Single changes to a minibinder for acyl-coenzyme A thioesterase 13

The binder covered a largely helical surface of acyl-coenzyme A thioesterase 13 from Cucujiformia, a group of beetles. This surface was formed by a helix near the N terminus, a second helix with the loop that follows it, and the end of a strand. All structures and binding effects described here were predicted by evaluating modelled interfaces, and none was measured.

Target sequence: MSFGRTASQLNNYVKATKAFEKVLEKVTIISLEDGNCTAEMKVSKEHTNPLGGLHGGFSATLVDSISSFALVSHKNGAIPSVSVDIHITYLKGAKLDDEITIDARTIKTGKSLAFLEVLIKNKSTGELLVKGNHTKFFMHNI

Starting binder sequence: SLHRERAALAASRRLARMAEQAIRDGDEGRAGYVVFYFNAYVRANSDLPRRTRRKLRRLYEDAADKVERAFQ

Predicted structure:
Amino acid sequence: MSFGRTASQLNNYVKATKAFEKVLEKVTIISLEDGNCTAEMKVSKEHTNPLGGLHGGFSATLVDSISSFALVSHKNGAIPSVSVDIHITYLKGAKLDDEITIDARTIKTGKSLAFLEVLIKNKSTGELLVKGNHTKFFMHNI
Amino acid sequence: SLHRERAALAASRRLARMAEQAIRDGDEGRAGYVVFYFNAYVRANSDLPRRTRRKLRRLYEDAADKVERAFQ
Repeated sequence: MSFGRTASQLNNYVKATKAFEKVLEKVTIISLEDGNCTAEMKVSKEHTNPLGGLHGGFSATLVDSISSFALVSHKNGAIPSVSVDIHITYLKGAKLDDEITIDARTIKTGKSLAFLEVLIKNKSTGELLVKGNHTKFFMHNI
Repeated sequence: SLHRERAALAASRRLARMAEQAIRDGDEGRAGYVVFYFNAYVRANSDLPRRTRRKLRRLYEDAADKVERAFQ
């Protein structure tokens, strides 16, 4: 049973990369399979806005990246893709030292498009903080 | 089909070369992402004939082993 191998590979990537996803280095991928990705993190200073709350742009990055990882794990999703749109609804803040969960799901894959949903919640209370929708376009023959 | 099999082998060889290039470049992050993607790609082609699936898996495992050794 090597079900954790792909999660381990992603965890290594976010910790080792010098590309943009370095900002996710404190994210831990908990599970990744069948178009779904669950991750966790503790909110640290670099994730906060000037008033100490979870930065909205960082939340949007979580939506973008975690749903993209989820899609790659889908049986129809290991095809190069680009974002068409990302829609973010900010429902509630989080604070320094809060633990959050990021749950990304592949809702549907068609021939050309994939539709992804992300829920970011407070880990201890279960309260929904952010809802994201992400549409990606599959690029054929690259 | 034979077309799908040839395409999957070609893509897998390209992914193996990308992993090797990332190693030569000393780019641990890219090497890690490439083998993550390669594993997902092999799984996505599980409906191909067993002989071809074994070839894809072998190419992936060789690439993953090389990355592991290079960056320990």

The 72-residue binder lay against the target mainly through its second helix, reaching from target A16 across L10 and V72 to A78. Its third helix added a hydrogen bond from Y60 to target Q9. Each step made one change to the template, the best design up to that point, and was judged against it.

(1) The first change was F36I, in the binder's second helix, where the phenylalanine had rested on target L10, L32 and V72. Once F36I was in the sequence, predicted affinity was far lower, and the template was kept. No reliable bound arrangement was found. Isoleucine is also hydrophobic, but its shorter, branched side chain probably could not fill the space occupied by the ring.

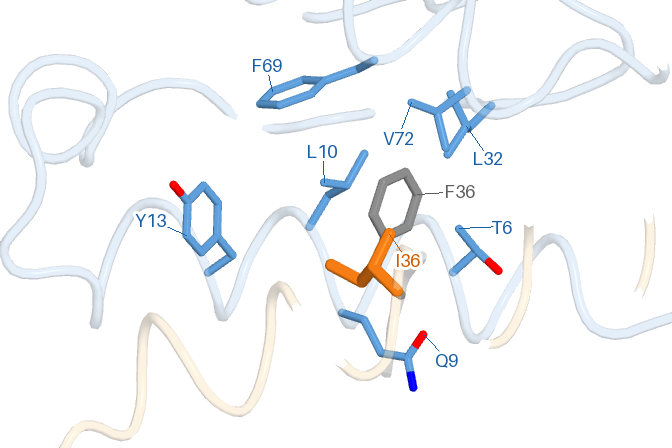
Binder change F36I near target L10, L32 and V72, with the old side chain in gray, the new one in orange and target residues in blue. Only one of the repeated predictions is pictured each time, with dashes for its possible hydrogen bonds; the text goes by what most predictions agree on, which may be fewer bonds.

(2) One helical turn along, A40N replaced a binder alanine that touched target V72. For the A40N variant, the computed affinity improved, and this design became the template. The asparagine still touched V72. Elsewhere, binder N39 gained a hydrogen bond to target Q9 and binder Y41 met target A78, while binder Y33 left target L10. The larger side chain may have settled the helix slightly differently.

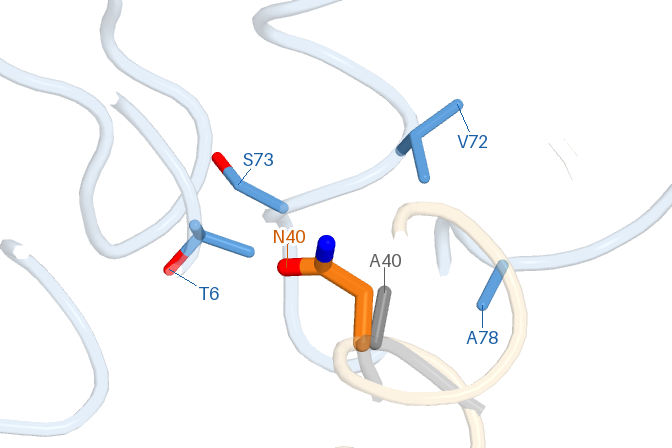
Binder change A40N beside target V72, S73 and A78.

(3) E28W altered a glutamate of the second helix that lay against target A16. When given E28W, the binder was predicted to bind worse, and the change was dropped. The tryptophan only grazed A16, and although some contacts appeared elsewhere, the N39 and Y41 contacts gained in step 2 were lost. A large ring at this edge seemed to shift the helix without finding a surface to cover.

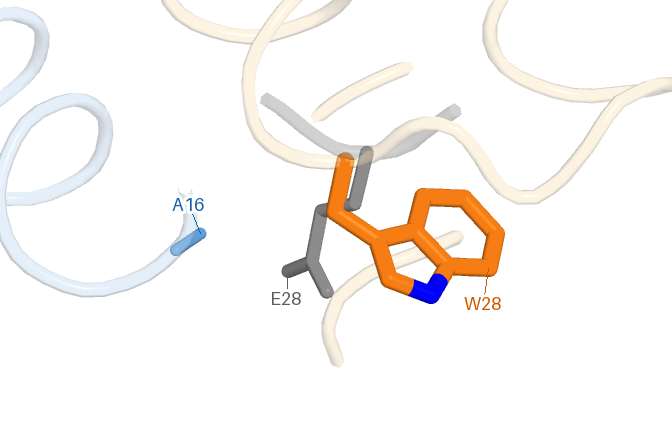
Binder change E28W beside target A16.

(4) Y37F removed the hydroxyl from a binder tyrosine that lay on target V72 and A78 and hydrogen-bonded to the backbone of A78 and I79. Due to Y37F, the modelled interaction was reinforced, and the change was carried forward. The phenylalanine kept V72 and A78 and also packed against target I79 and P80. Close contact with this nonpolar loop was apparently worth more than the hydrogen bonds, whose benefit is offset by the cost of stripping water from a hydroxyl.

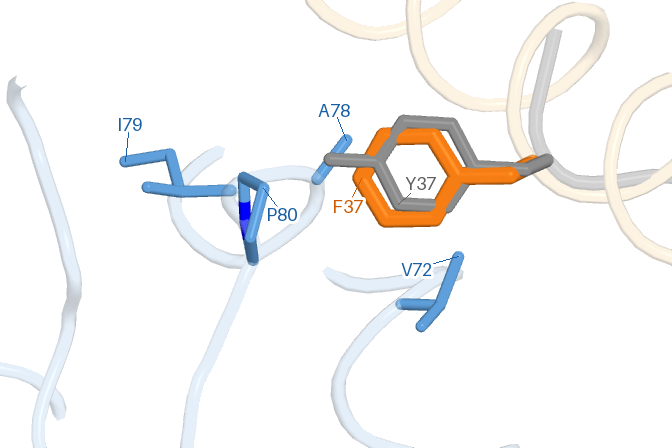
Binder change Y37F among target V72, A78, I79 and P80.

(5) R43N shortened an arginine of the second helix that, in this template, only brushed target S2, F3, T6 and E33. With R43N in the sequence, predicted affinity was about the same, so the template stood. The asparagine barely reached F3, and a salt bridge appeared between binder E61 and target R5. Position 43 seemed too peripheral to contribute much.

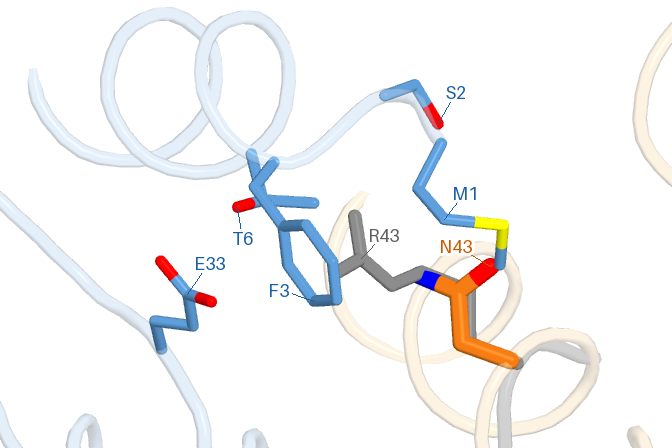
Binder change R43N near target S2, F3, T6 and E33.

(6) G29T added a side chain early in the second helix, where the glycine had made faint contact with target Y13, A16 and T17. For the G29T variant, the computed affinity declined sharply, and glycine was retained. The complex could not be modelled with confidence. The helices probably passed too closely here to admit a branched side chain, so a residue with little contact could still matter.

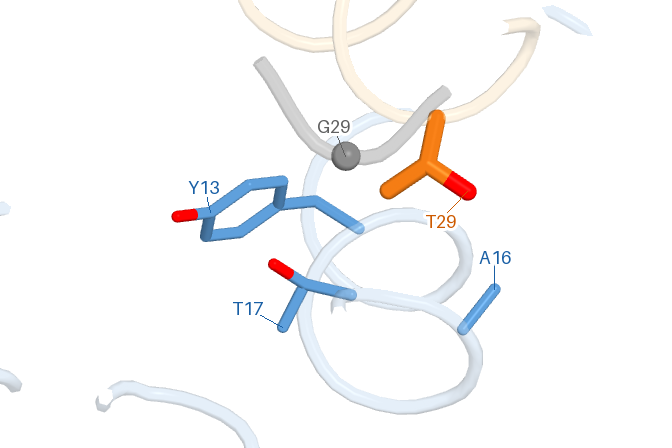
Binder change G29T facing target Y13, A16 and T17.

(7) Y33Q replaced a binder tyrosine that packed against target Y13 and F69. Given Y33Q, the binder was expected to bind far worse, and the change was discarded. Again no dependable model of the complex emerged. A flexible, polar glutamine was presumably a poor substitute for a flat ring against these aromatic residues.

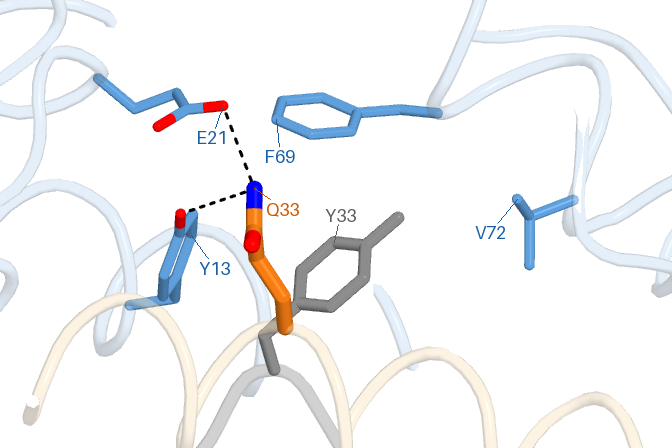
Binder change Y33Q near target Y13, F69 and V72.

(8) N40A restored the original alanine in place of the binder asparagine on target V72, this time with F37 present. Owing to N40A, the predicted interaction was undermined, and asparagine stayed. The alanine still touched V72, so the contacts did not explain the difference. The result nevertheless agreed with step 2, showing the same preference in a second background.

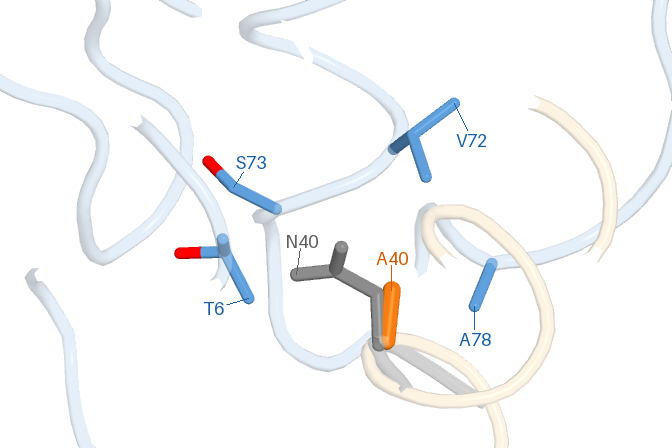
Binder change N40A beside target V72, S73 and A78.

(9) In the binder's first helix, R14K exchanged an arginine that scarcely touched the target's terminal residue, I142. Once R14K was in place, computed affinity was essentially unchanged, and the template remained. The lysine lay against I142 and hydrogen-bonded to its backbone. Chain ends are often mobile and exposed, which may be why these contacts brought no clear gain.

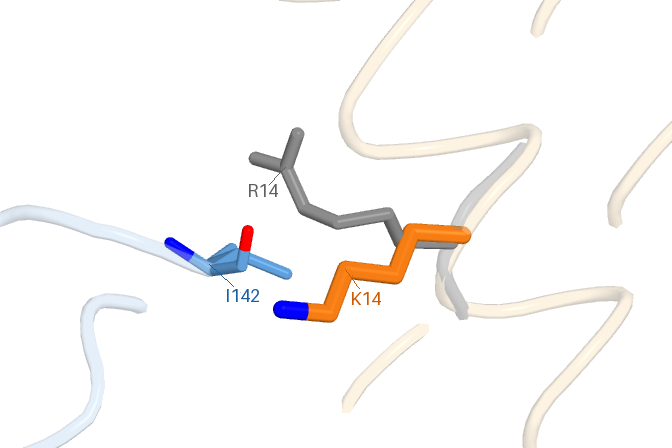
Binder change R14K beside target I142.

(10) Y41R replaced a tyrosine of the second helix that rested on target A78. For the Y41R variant, the predicted affinity declined, and the change was set aside. The arginine kept the contact with A78 and added a hydrogen bond to its backbone. As in step 4, this loop seemed to reward packing by a ring more than bonding to its backbone.

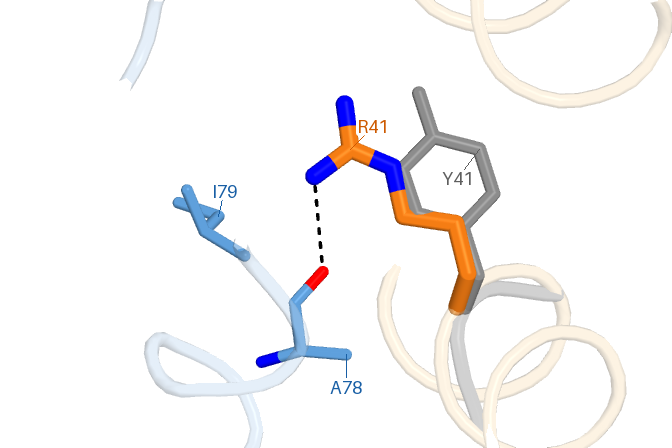
Binder change Y41R beside target A78 and I79.

(11) G32Y placed a tyrosine in the second helix at a glycine that had no consistent contact with the target. When given G32Y, the binder was predicted to bind better, and this design became the template. The ring lay along target Q9, N12 and Y13. Binder V35, F36 and N40 also gained contacts with target Q9, F69 and S73, respectively, while binder N39 lost its hydrogen bond to Q9. Unlike position 29, this position evidently had room, and the tyrosine probably helped by covering more of the target's first helix.

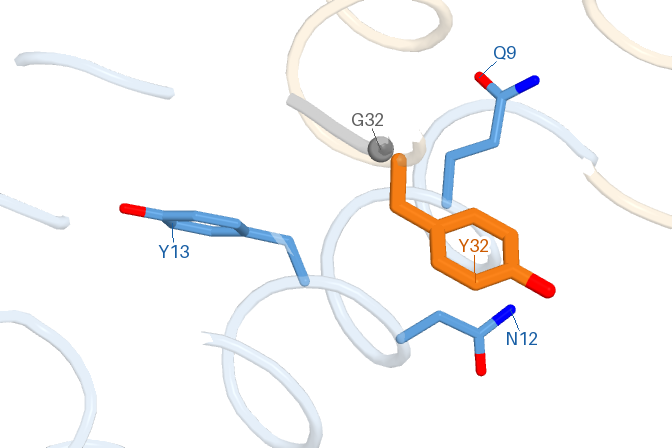
Binder change G32Y along target Q9, N12 and Y13.

(12) N40V substituted valine for the binder asparagine, which now touched target V72 and S73. Due to N40V, the modelled interaction was weakened, and asparagine was again retained. The valine touched the same residues, but binder Y32 lost target Q9 and binder F36 lost target F69. Since both alanine and valine fell short, the shape or polarity of the amide may have suited this site, although no hydrogen bond to the target accounted for it.

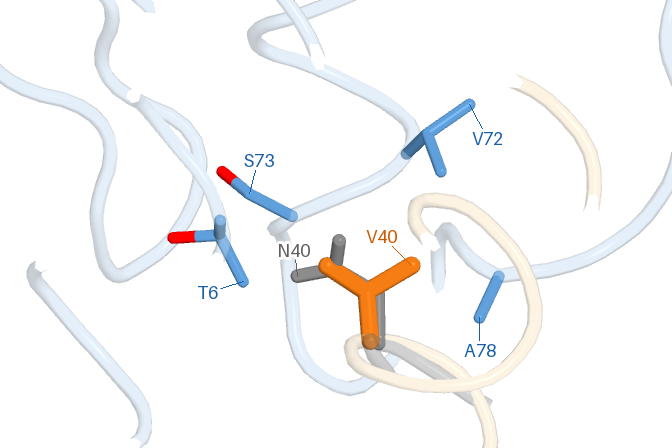
Binder change N40V beside target V72, S73 and A78.

(13) N39D put a negative charge on a binder residue that only skimmed target R5, T6 and Q9. With N39D in the sequence, predicted affinity hardly moved, and the template was unaltered. The aspartate formed a hydrogen bond to T6, which perhaps did little more than replace bonds to water.

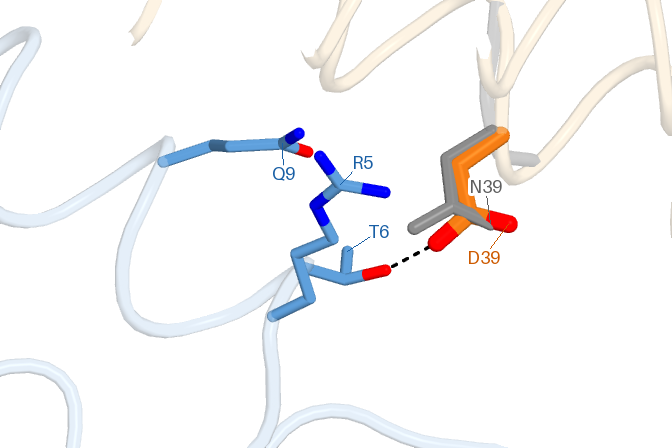
Binder change N39D near target R5, T6 and Q9.

(14) In the binder's third helix, D65E lengthened an aspartate that formed a salt bridge with target R5. For the D65E variant, the computed affinity held roughly steady, and the change was not adopted. The glutamate barely met R5, and binder Y32 lost its contact with target Q9. Neither that salt bridge nor that contact appeared essential.

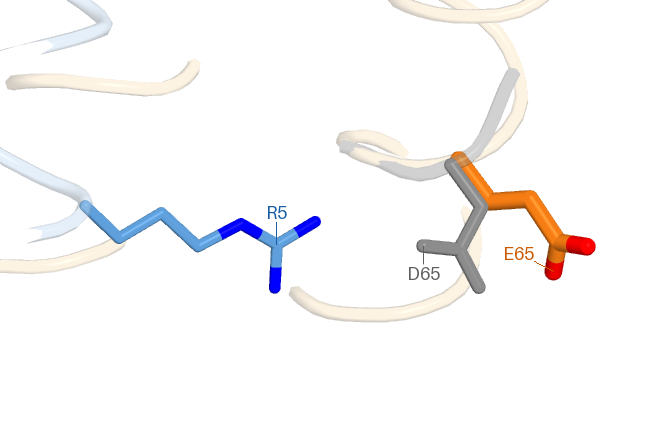
Binder change D65E beside target R5.

(15) F36L replaced the binder phenylalanine that now lay among target L10, L32, F69 and V72. Given F36L, the binder was expected to bind worse, and phenylalanine stayed. The leucine kept L10 and L32 but met target T6 and Q9 instead of F69 and V72, and several contacts elsewhere were rearranged. The predicted loss was milder than with isoleucine in an earlier template, but both results suggested that a ring was needed to span this hydrophobic patch.

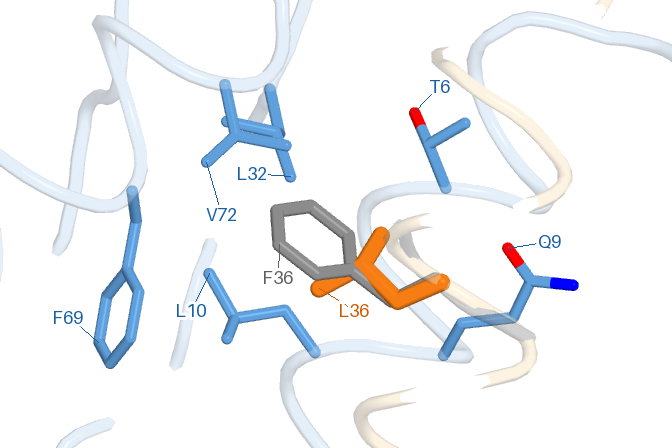
Binder change F36L among target T6, Q9, L10, L32, F69 and V72.

(16) D65N removed the charge from the binder aspartate paired with target R5. The modelled interaction was largely undisturbed by D65N, and the template was kept. The asparagine formed a hydrogen bond to R5 in place of the salt bridge. Together with step 14, this suggested that the charge pairing at position 65 added little.

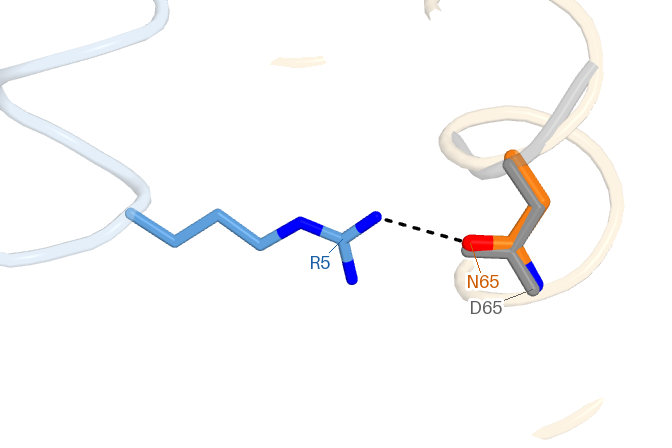
Binder change D65N beside target R5.

(17) Y33W enlarged the binder ring that, in this template, lay against target Y13. Once Y33W was in the sequence, predicted affinity was about the same, and tyrosine was retained. The tryptophan touched target L10, Y13 and F69, while binder F36 lost F69, so part of the new contact may simply have been taken from a neighbour. In view of the result with glutamine, the position appeared to need a large aromatic residue, with either ring serving.

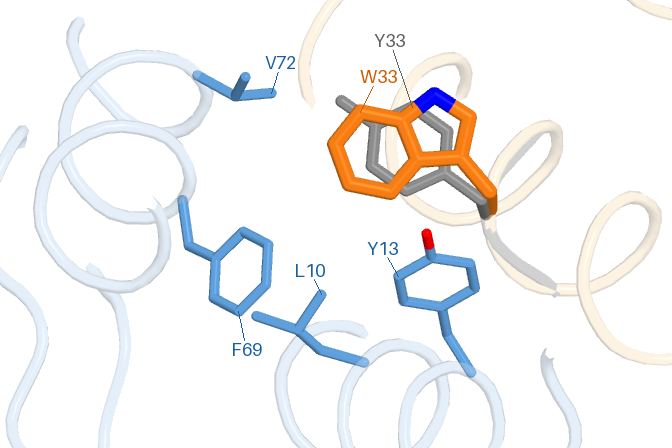
Binder change Y33W among target L10, Y13, F69 and V72.

The best design was that of step 11, which combined A40N, Y37F and G32Y. It was predicted to bind far better than the starting design, and its interface was modelled with confidence.

Final binder sequence: SLHRERAALAASRRLARMAEQAIRDGDEGRAYYVVFFFNNYVRANSDLPRRTRRKLRRLYEDAADKVERAFQ

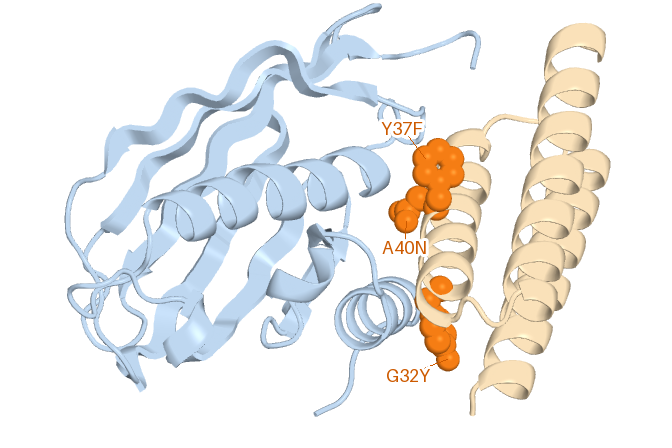
The final complex, with the target in pale blue, the binder in pale orange and the side chains that differ from the start as orange spheres.

Overall, the predictions favored a row of aromatic side chains on the binder's second helix. These were phenylalanine at 36 against target L10, L32, F69 and V72, tyrosine or tryptophan at 33 against target Y13, and tyrosine at 32 along target Q9, N12 and Y13. At the target's A78 to P80 loop, they favored phenylalanine over tyrosine at binder position 37 and tyrosine over arginine at 41. Asparagine was preferred at binder position 40, beside target V72 and S73, and glycine at 29, where space seemed tight.

The changes to avoid, on these predictions, were aliphatic residues at binder position 36, glutamine at 33, threonine at 29, tryptophan at 28, and alanine or valine at 40. The polar substitutions tried at binder positions 14, 39, 43 and 65 made little difference. Close-fitting rings on the target's helices and loop were therefore favored over additional hydrogen bonds or salt bridges around the rim.